# Substitutions in a minibinder against a secreted protein from Actinomycetes

The target was a secreted protein from Actinomycetes, or possibly one domain of it, with the sequence: MALQDLPVMLGGFKLMITEAPSVKLKELEDGSMTPVVDRVSGEEQYVVTLFAKPLPVDGRRAGKGEEIRVNLPGDPGEGFEEGMYVELVNAVVNTYEIPDRNNPRVIASAGLWFKAAGLKPAARPSVVPNAA

The starting design was a 74-residue helical minibinder: SSKYYDSYRDALEEVLAEAKSEEERRKIEEAGRRILRSLRSLVRALASGKLPNPEEFFEEELEDYRRYLRELRQ

Backbone model:
């Protein structure tokens, strides 16, 4: 049994769009590209790329930011552009493993992938240092 | 390549030059190159001119990158 769609709290991060939402595509056998259809929604899936920057905690400075990609079950709506800060609606995380092409019993790579029900604009969070 | 990407690469080289052992160099290089790959969309966004105050934002992120790499030496 593998854990799936684990709820994740990303409220400890500022999430800035670095690549606007676009239809998720898959490559067919003939090399052409086709939209990925979400099995639950019946709609084309979208993907958005975010720069996730940890917020300062207890007066400590923020850590380094990293890129994450987030799969969406449908069109998140217009107006989501690069440089905007957003929040994820009902974010979940999943793991993946890619077997080695020469030995399928060996895991060549593993990682995380994210899904969310949607996006909404965020006010940029402000973290006040701990003061007496 | 863009000036933003070049700056990250230069910062990686700077910290690599500070390494005191092959083990430190290996750790810094591995982590530094991994992070560079995860910054490509940010670098494109910075270069596009669409981000507000891109130079101030970038200077902060570059310093965070440099600091992270230096902390790996410990």
């Amino acid at each position: 049994m593998a854990l799936q769609d684990l709820p994740v709290m990303l409220g400890g991060f500022k999430l800035m769009i670095t690549e606007a939402p676009s239809v998720k595509l898959k490559e067919l056998e003939d090399g052409s590209m086709t939209p990925v259809v979400d099995r639950v929604s019946g709609e084309e899936q979208y993907v958005v790329t975010l720069f996730a920057k940890p917020l300062p905690v207890d007066g400590r400075r923020a850590g380094k930011g990293e890129e994450i990609r987030v799969n969406l079950p449908g069109d998140p709506g217009e107006g989501f552009e690069e440089g905007m800060y957003v929040e994820l609606v009902n974010a979940v995380v999943n793991t993946y493993e890619i077997p080695d092409r020469n030995n399928p019993r060996v895991i060549a790579s593993a990682g995380l992938w994210f899904k969310a029900a949607g996006l909404k604009p965020a006010a940029r969070p402000s973290v006040v240092p701990n003061a007496a | 390549s863009s000036k933003y990407y070049d700056s990250y690469r230069d910062a990686l080289e700077e910290v690599l030059a500070e390494a005191k052992s092959e083990e430190e160099r290996r750790k810094i290089e591995e982590a530094g190159r991994r992070i560079l790959r995860s910054l490509r969309s940010l670098v494109r966004a910075l270069a596009s001119g669409k981000l507000p105050n891109p130079e101030e934002f970038f200077e902060e992120e570059l310093e965070d990158y440099r600091r992270y790499l230096r902390e790996l030496r410990q």

All structures were computed, and each reported effect rests on a prediction of the interface rather than a measurement.

The site lay across several strands of the target and their neighboring loops. The strands presented nonpolar Met16 and Phe51, polar Thr18, and charged Glu19, Lys53 and Glu67, while a loop supplied basic Arg61 and Lys64. In the starting model, the binder met this surface with helices 2 and 3 and the loop between them. Each trial was made on the baseline, the best design up to that point, and compared with it.

## Trial 1: Y8F

Y8F removed the hydroxyl from binder Tyr8, a helix 1 residue with no consistent target contact. Under this substitution, predicted binding was better, and the variant became the baseline.

Phe8 also stayed off the target, but contacts appeared elsewhere. Binder Lys50 formed a salt bridge with target Glu82, binder Glu61 hydrogen-bonded to the backbone of target Gly65, and binder Asp64 rested against target Gly63. The effect was presumably indirect, perhaps through the packing of the binder's helices.

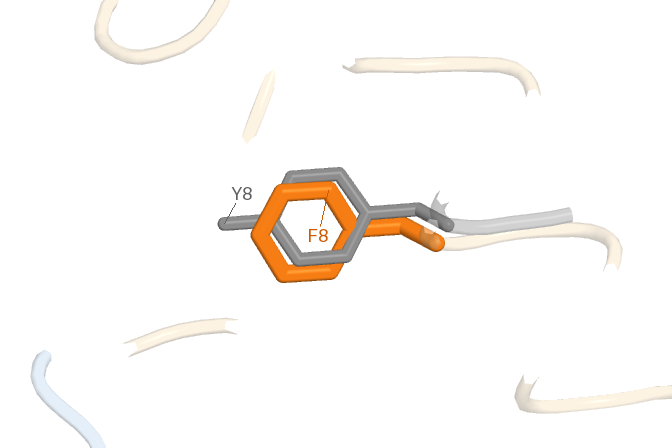
The Y8F site, with the old side chain in gray and the new one in orange; target residues, blue in close-ups, are too distant to appear here. In every panel, a dashed line is a polar contact in that particular model; the text goes by what most predictions agree on, which may be fewer bonds.

## Trial 2: E60F and E63Q

E60F and E63Q removed negative charges from helix 3, where binder Glu60 and Glu63 only grazed target Arg61. Swapped into the baseline, the pair severely impaired predicted binding and was not kept.

The variant could not be placed reliably on the target. Acidic side chains may help attract this basic part of the site even without close contact, although the bulk of the new phenylalanine could also have interfered.

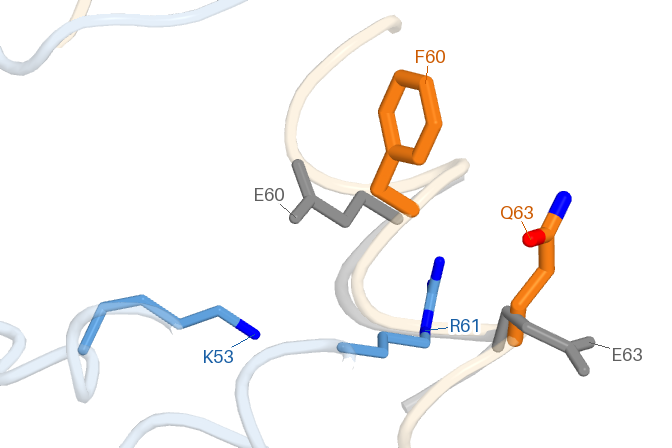
E60F and E63Q overlaid on the baseline pose, with target Lys53 and Arg61.

## Trial 3: F8Y and K27E

F8Y restored the tyrosine in helix 1, and K27E reversed a charge in helix 2. Neither binder Phe8 nor Lys27 had a persistent partner on the target. Carrying both substitutions, the binder formed a predicted interaction weaker than that of the baseline, which was retained.

The new residues also lay outside the interface. Binder Arg34 gained a salt bridge with target Glu66, but binder Leu51 moved from target Met16 to Glu82, and the hydrogen bond to target Gly65 disappeared. The decline was consistent with undoing trial 1, though K27E may have contributed.

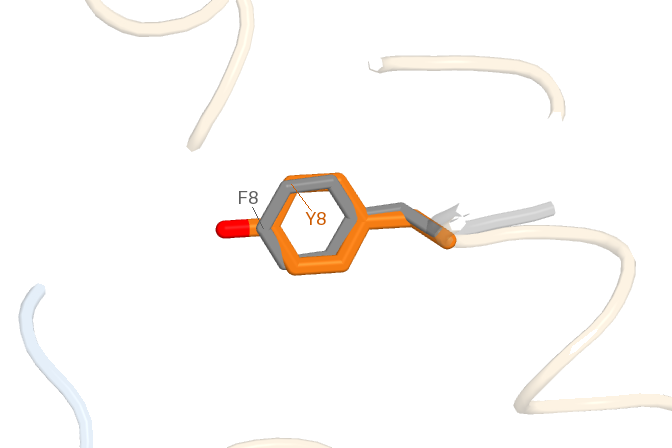
The F8Y site, with no target residue near enough to be drawn.

## Trial 4: L39K and E61M

Binder Leu39 in helix 2 and Glu61 in helix 3 both lay against target Phe51. Glu61 also formed a salt bridge with target Lys53 and a hydrogen bond to the backbone of target Gly65. With L39K and E61M, predicted affinity worsened greatly, and the baseline stood.

No dependable binding geometry emerged. Lysine would bring a charge next to an aromatic ring, and methionine could not reproduce the polar contacts of glutamate. Either could account for the loss.

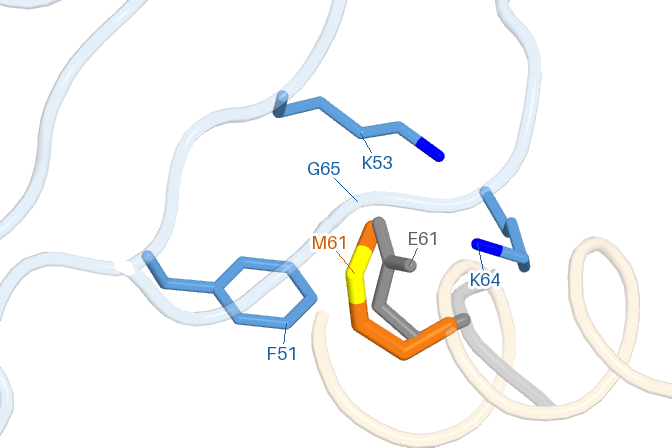
E61M overlaid on the baseline pose, with target Phe51, Lys53, Lys64 and Gly65.

## Trial 5: F57V and E61W

F57V shrank binder Phe57, which covered target Met16 and Phe51 from helix 3, while E61W replaced the glutamate paired with target Lys53. Due to these substitutions, the modelled interaction was badly undermined, and both were discarded.

The binder's position became uncertain. Valine may have been too short to cover the nonpolar patch, and tryptophan put a large neutral ring where a salt bridge had been. Their effects were not separated.

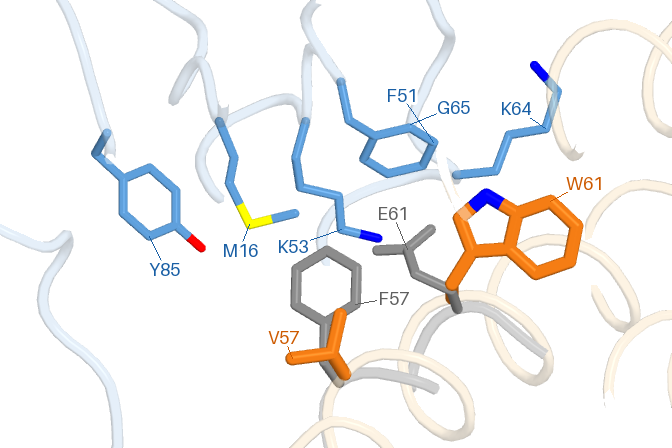
F57V and E61W overlaid on the baseline pose, with target residues including Met16, Phe51 and Lys53.

## Trial 6: D64L and R67Y

In helix 3, binder Asp64 formed salt bridges with target Lys53 and Arg61 and touched target Gly63 and Lys64. Binder Arg67 lay against target Arg61 despite their like charges. Introduced into the baseline, D64L and R67Y produced a loss in predicted binding and were not carried forward.

Leu64 touched only target Lys64, and Tyr67 made no lasting contact. Binder Glu60 and Glu63 took up salt bridges with target Lys53 and Arg61, respectively. Neither this rearrangement nor relief of the charge repulsion appeared to compensate for the lost contacts.

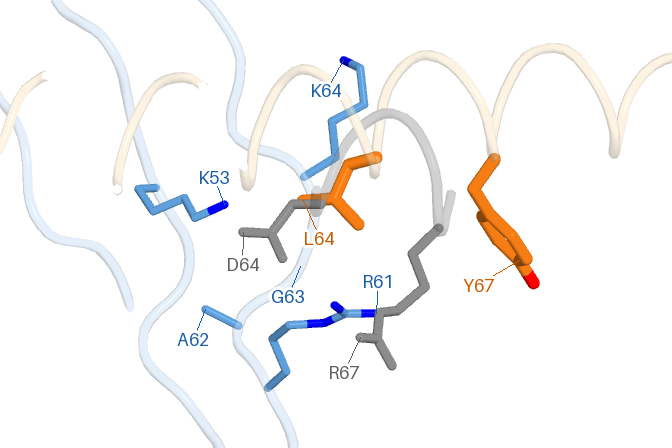
D64L and R67Y, with target Lys53 and the stretch from Arg61 to Lys64.

## Trial 7: L51E and F57Y

Binder Leu51, in the loop between helices 2 and 3, rested on target Met16, and binder Phe57 contacted target Met16 and Phe51. Under L51E and F57Y, predicted binding was far worse, leaving the baseline unchanged.

The complex was too uncertain for new contacts to be assigned. Both substitutions added polar groups beside a nonpolar surface, where shedding water without finding a hydrogen-bond partner would probably be costly.

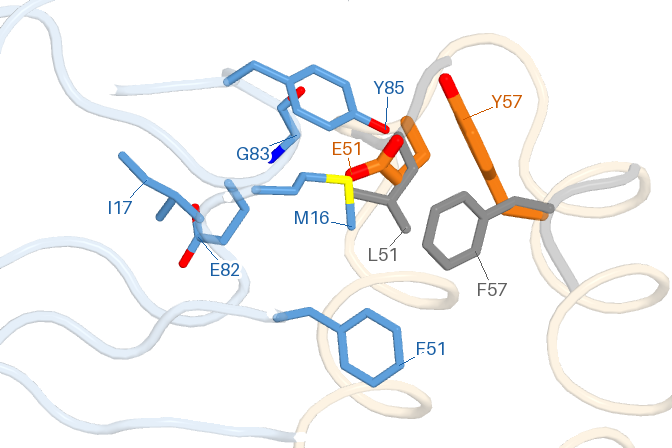
L51E and F57Y overlaid on the baseline pose, with target residues including Met16, Phe51 and Glu82.

## Trial 8: L51A and E61K

L51A shortened the binder loop residue that touched target Met16, and E61K reversed the charge facing target Lys53. Swapped into the baseline, these substitutions greatly impaired computed binding and were dropped.

The prediction gave no well-defined arrangement. A lysine at binder position 61 would be expected to repel target Lys53, while alanine would offer less nonpolar surface to target Met16. Both may have mattered.

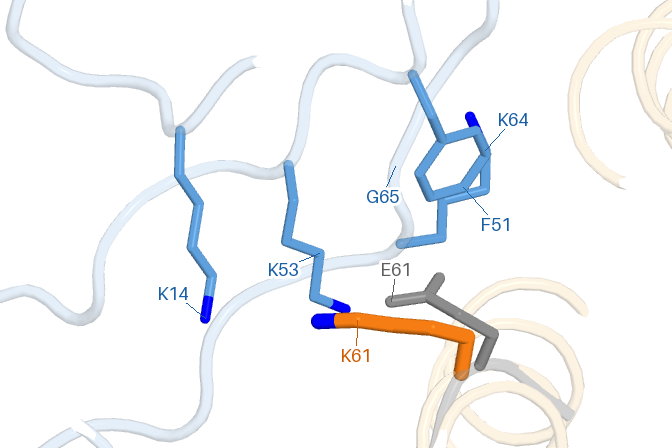
E61K overlaid on the baseline pose, with target residues including Phe51, Lys53 and Lys64.

## Trial 9: I35L and L51F

Binder Ile35 in helix 2 touched target Lys64, and binder Leu51 touched target Met16. Carrying I35L and L51F, the binder formed an interaction predicted to be weaker than that of the baseline, so neither was adopted.

Leu35 still met target Lys64, and the new phenylalanine reached target Met16 and Gly83. Binder Ser38 gained a hydrogen bond to the backbone of target Glu67, and binder Glu71 a salt bridge with target Arg61. However, binder Lys50 parted from target Glu82, and the hydrogen bond to target Gly65 was lost. The altered side-chain shapes may have shifted the binder into a less favorable fit.

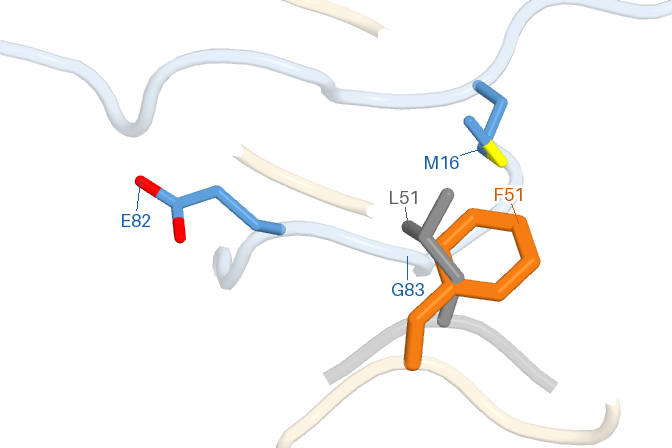
L51F, with target Met16, Glu82 and Gly83.

## Trial 10: L39W and L42Y

L39W and L42Y placed large aromatic side chains on helix 2. Both binder leucines had contacted target Phe51, and Leu42 also touched target Thr18. Predicted affinity worsened sharply, and the baseline was kept.

No trustworthy placement of the binder was obtained. The space around target Phe51 may have been too tight for one or both rings.

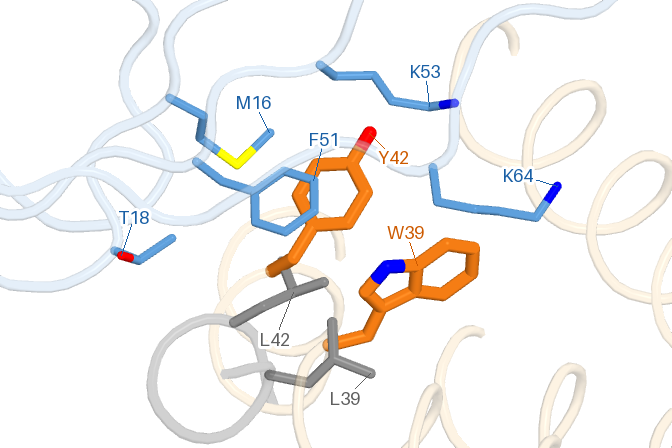
L39W and L42Y, with target residues including Met16, Thr18 and Phe51.

## Trial 11: S38P and L42R

In helix 2, binder Ser38 made only marginal contact with target Glu67, whereas Leu42 sat against target Thr18 and Phe51. Due to S38P and L42R, the predicted interaction was severely undermined, and the variant was set aside.

Its binding geometry was unresolved. Proline lacks the backbone amide hydrogen used in a helix and could have distorted helix 2, while arginine would have brought a charge into a largely nonpolar contact.

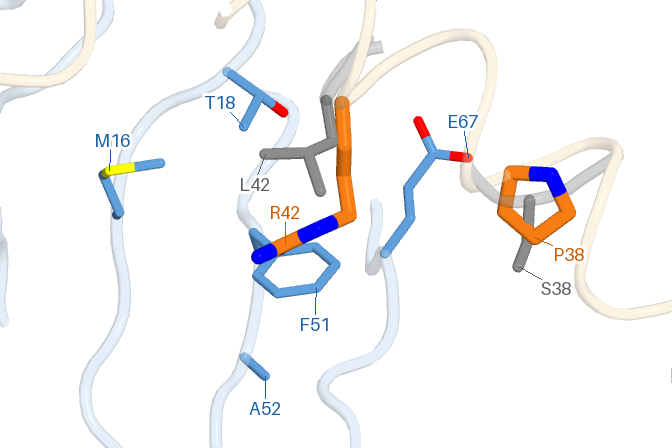
S38P and L42R overlaid on the baseline pose, with target residues including Thr18, Phe51 and Glu67.

## Trial 12: A45L and D64E

Binder Ala45 in helix 2 touched target Thr18. Binder Asp64 paired with target Lys53 and Arg61 and lay against target Gly63 and Lys64. Introduced into the baseline, A45L and D64E produced a gain in predicted binding, and both were carried forward.

Leu45 kept target Thr18 and also reached Met16, Glu82 and Gly83. Glu64 preserved the contacts with the target loop, while binder Glu60 took over the salt bridge to target Lys53. Some packing was lost, including binder Leu39 with target Phe51 and binder Leu42 with target Thr18. Leucine plausibly filled space left open by alanine, and the longer acid may have suited the loop better, but this trial alone could not divide the credit.

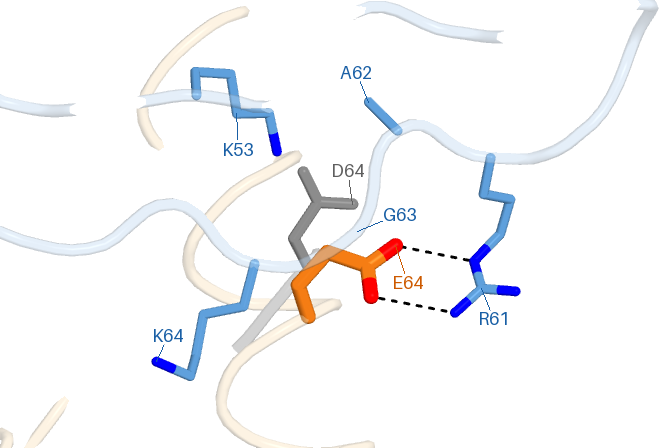
D64E, with target Lys53 and the stretch from Arg61 to Lys64.

## Trial 13: E64D

E64D shortened binder Glu64, which contacted target Arg61, Gly63 and Lys64, while leaving Leu45 in place. Under this substitution, predicted binding was worse, and the baseline kept its glutamate.

Asp64 regained the salt bridge with target Lys53 but no longer touched Gly63. Binder Glu60 lost its pairing with Lys53, binder Leu51 left target Met16, and the hydrogen bond to target Gly65 disappeared. This single change showed that side-chain length mattered alongside Leu45. Glutamate may have reached target Arg61 while leaving its neighbors better placed.

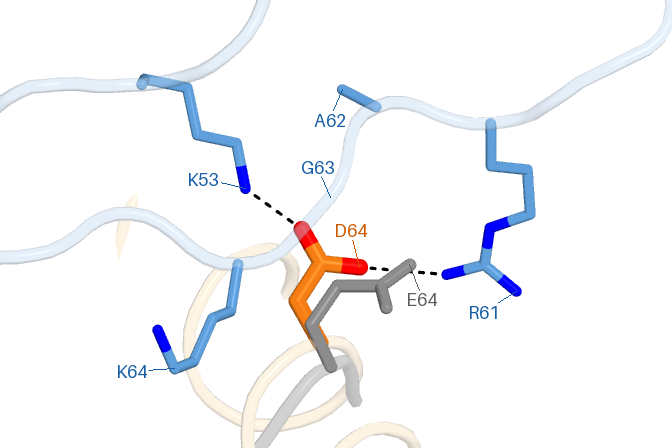
E64D, with target residues including Lys53, Arg61 and Gly63.

## Trial 14: L42Q and F57Y

Binder Leu42 contacted target Phe51, and binder Phe57 contacted target Met16 and Phe51. Swapped into the baseline, L42Q and F57Y heavily impaired modelled binding and were not retained.

The variant had no reliable orientation on the target. As in trial 7, polar groups at the nonpolar patch were a likely cause. F57Y had a companion substitution both times, so its own cost remained unknown.

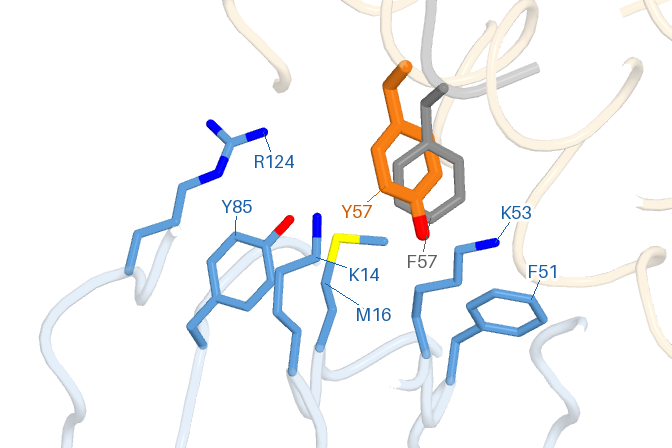
F57Y, with target residues including Met16, Phe51 and Tyr85.

## Trial 15: D10E and A17E

Binder Asp10 and Ala17 lay in helix 1, without regular target contacts. Carrying D10E and A17E, the binder formed a predicted interaction that roughly matched that of the baseline, which stayed in place.

Neither glutamate engaged the target, which probably explained why the added length and charge mattered little.

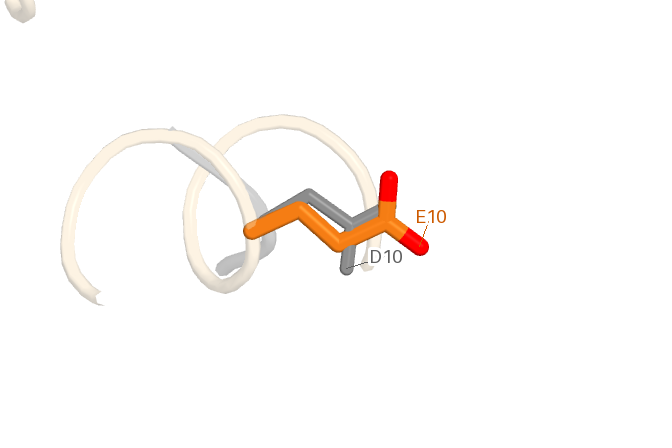
The D10E site, with no target residue close enough to be shown.

## Trial 16: A17E

A17E alone replaced the same helix 1 alanine outside the interface. Predicted affinity was approximately maintained, and the substitution was not adopted.

Binder Glu17 again found no stable partner. Together with trial 15, this suggested that D10E and A17E were each tolerated, rather than having opposite effects that cancelled.

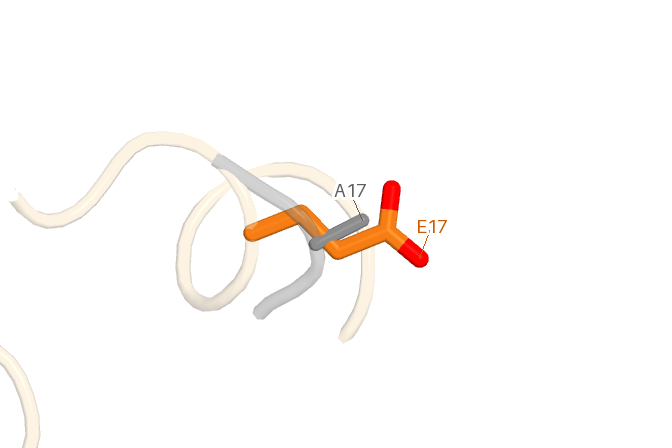
The A17E site, with no target residue within drawing range.

## Trial 17: F57I and Y65F

In helix 3, binder Phe57 covered target Met16 and Phe51, while binder Tyr65 only brushed target Lys64. Due to F57I and Y65F, the predicted interaction was reinforced, and the variant became the baseline.

Ile57 touched only target Met16, Phe65 had no sustained target contact, and binder Leu51 lost its contact with Met16. These changes did not explain the gain. Better packing within the binder was one possibility, and neither substitution was tested alone.

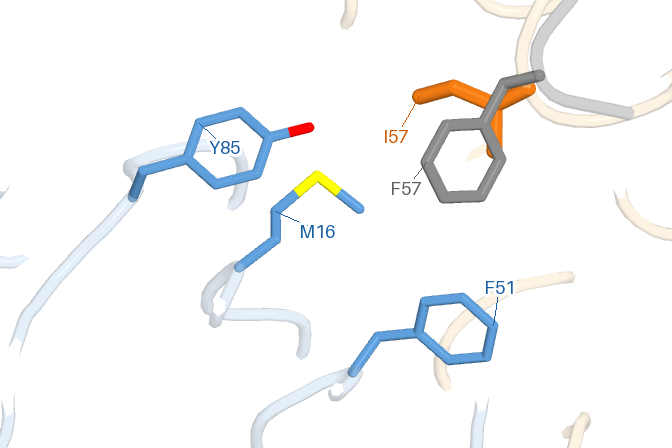
F57I, with target Met16, Phe51 and Tyr85.

## Trial 18: R67W

R67W replaced binder Arg67, which lay against the similarly charged target Arg61. Introduced into the baseline, it produced essentially no net change in predicted binding and was not kept.

Trp67 maintained contact with target Arg61 without the like charge. The repulsion may have been minor, or its relief offset by another cost.

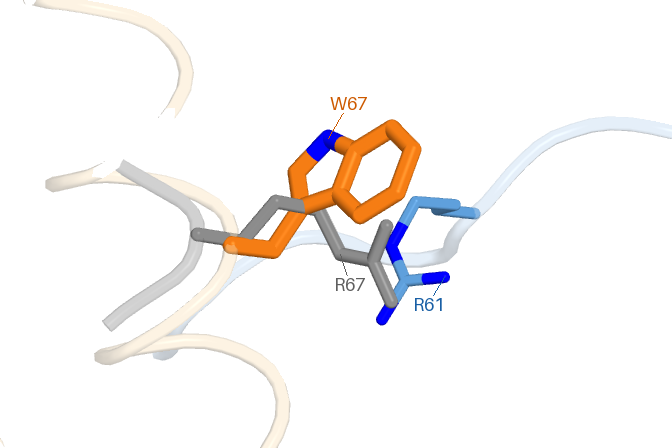
R67W, with target Arg61.

## The resulting design

The best design came from trial 17 and carried Y8F, A45L, F57I, D64E and Y65F. Its predicted binding was far better than that of the starting design, and its interface was modelled with confidence.

Its sequence was: SSKYYDSFRDALEEVLAEAKSEEERRKIEEAGRRILRSLRSLVRLLASGKLPNPEEIFEEELEEFRRYLRELRQ

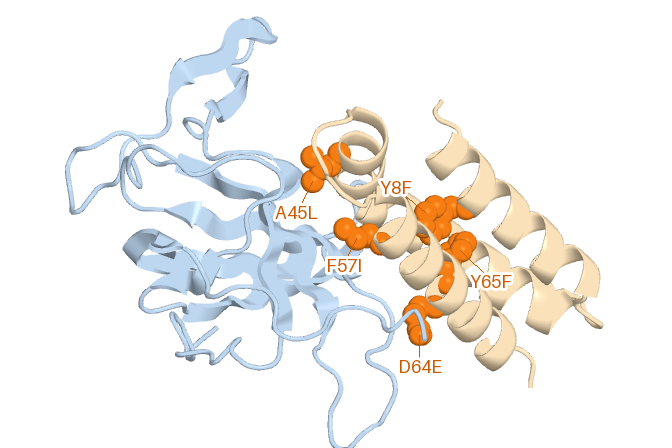
The whole final complex, with the target in pale blue, the binder in pale orange and the side chains that differ from the start as orange spheres.

## What the target wants from a binder

The predictions favored a nonpolar center of moderate bulk, with binder Leu42 on target Phe51, Leu45 on target Met16, Thr18 and Glu82, and Ile57 on target Met16. An aromatic ring was not required at position 57.

Around this center they favored complementary charges. Binder Glu60 and Glu61 paired with target Lys53, and Glu61 also touched target Phe51 and hydrogen-bonded to the Gly65 backbone. At binder position 64, facing target Arg61, glutamate was preferred to aspartate. Binder Arg44 and Lys50 paired with target Glu19 and Glu82, binder Ser41 hydrogen-bonded to target Thr18 and Glu67, and binder Tyr68 joined Ile35 against target Lys64, although of these only Ile35 was varied. Away from the interface, phenylalanine was favored over tyrosine at binder position 8.

The predictions argued against removing the acids from helix 3, placing polar or much larger side chains at binder positions 39, 42, 51 and 57, and putting proline into helix 2. These cautions came from paired substitutions, so they apply more firmly to the combinations tried than to any single residue.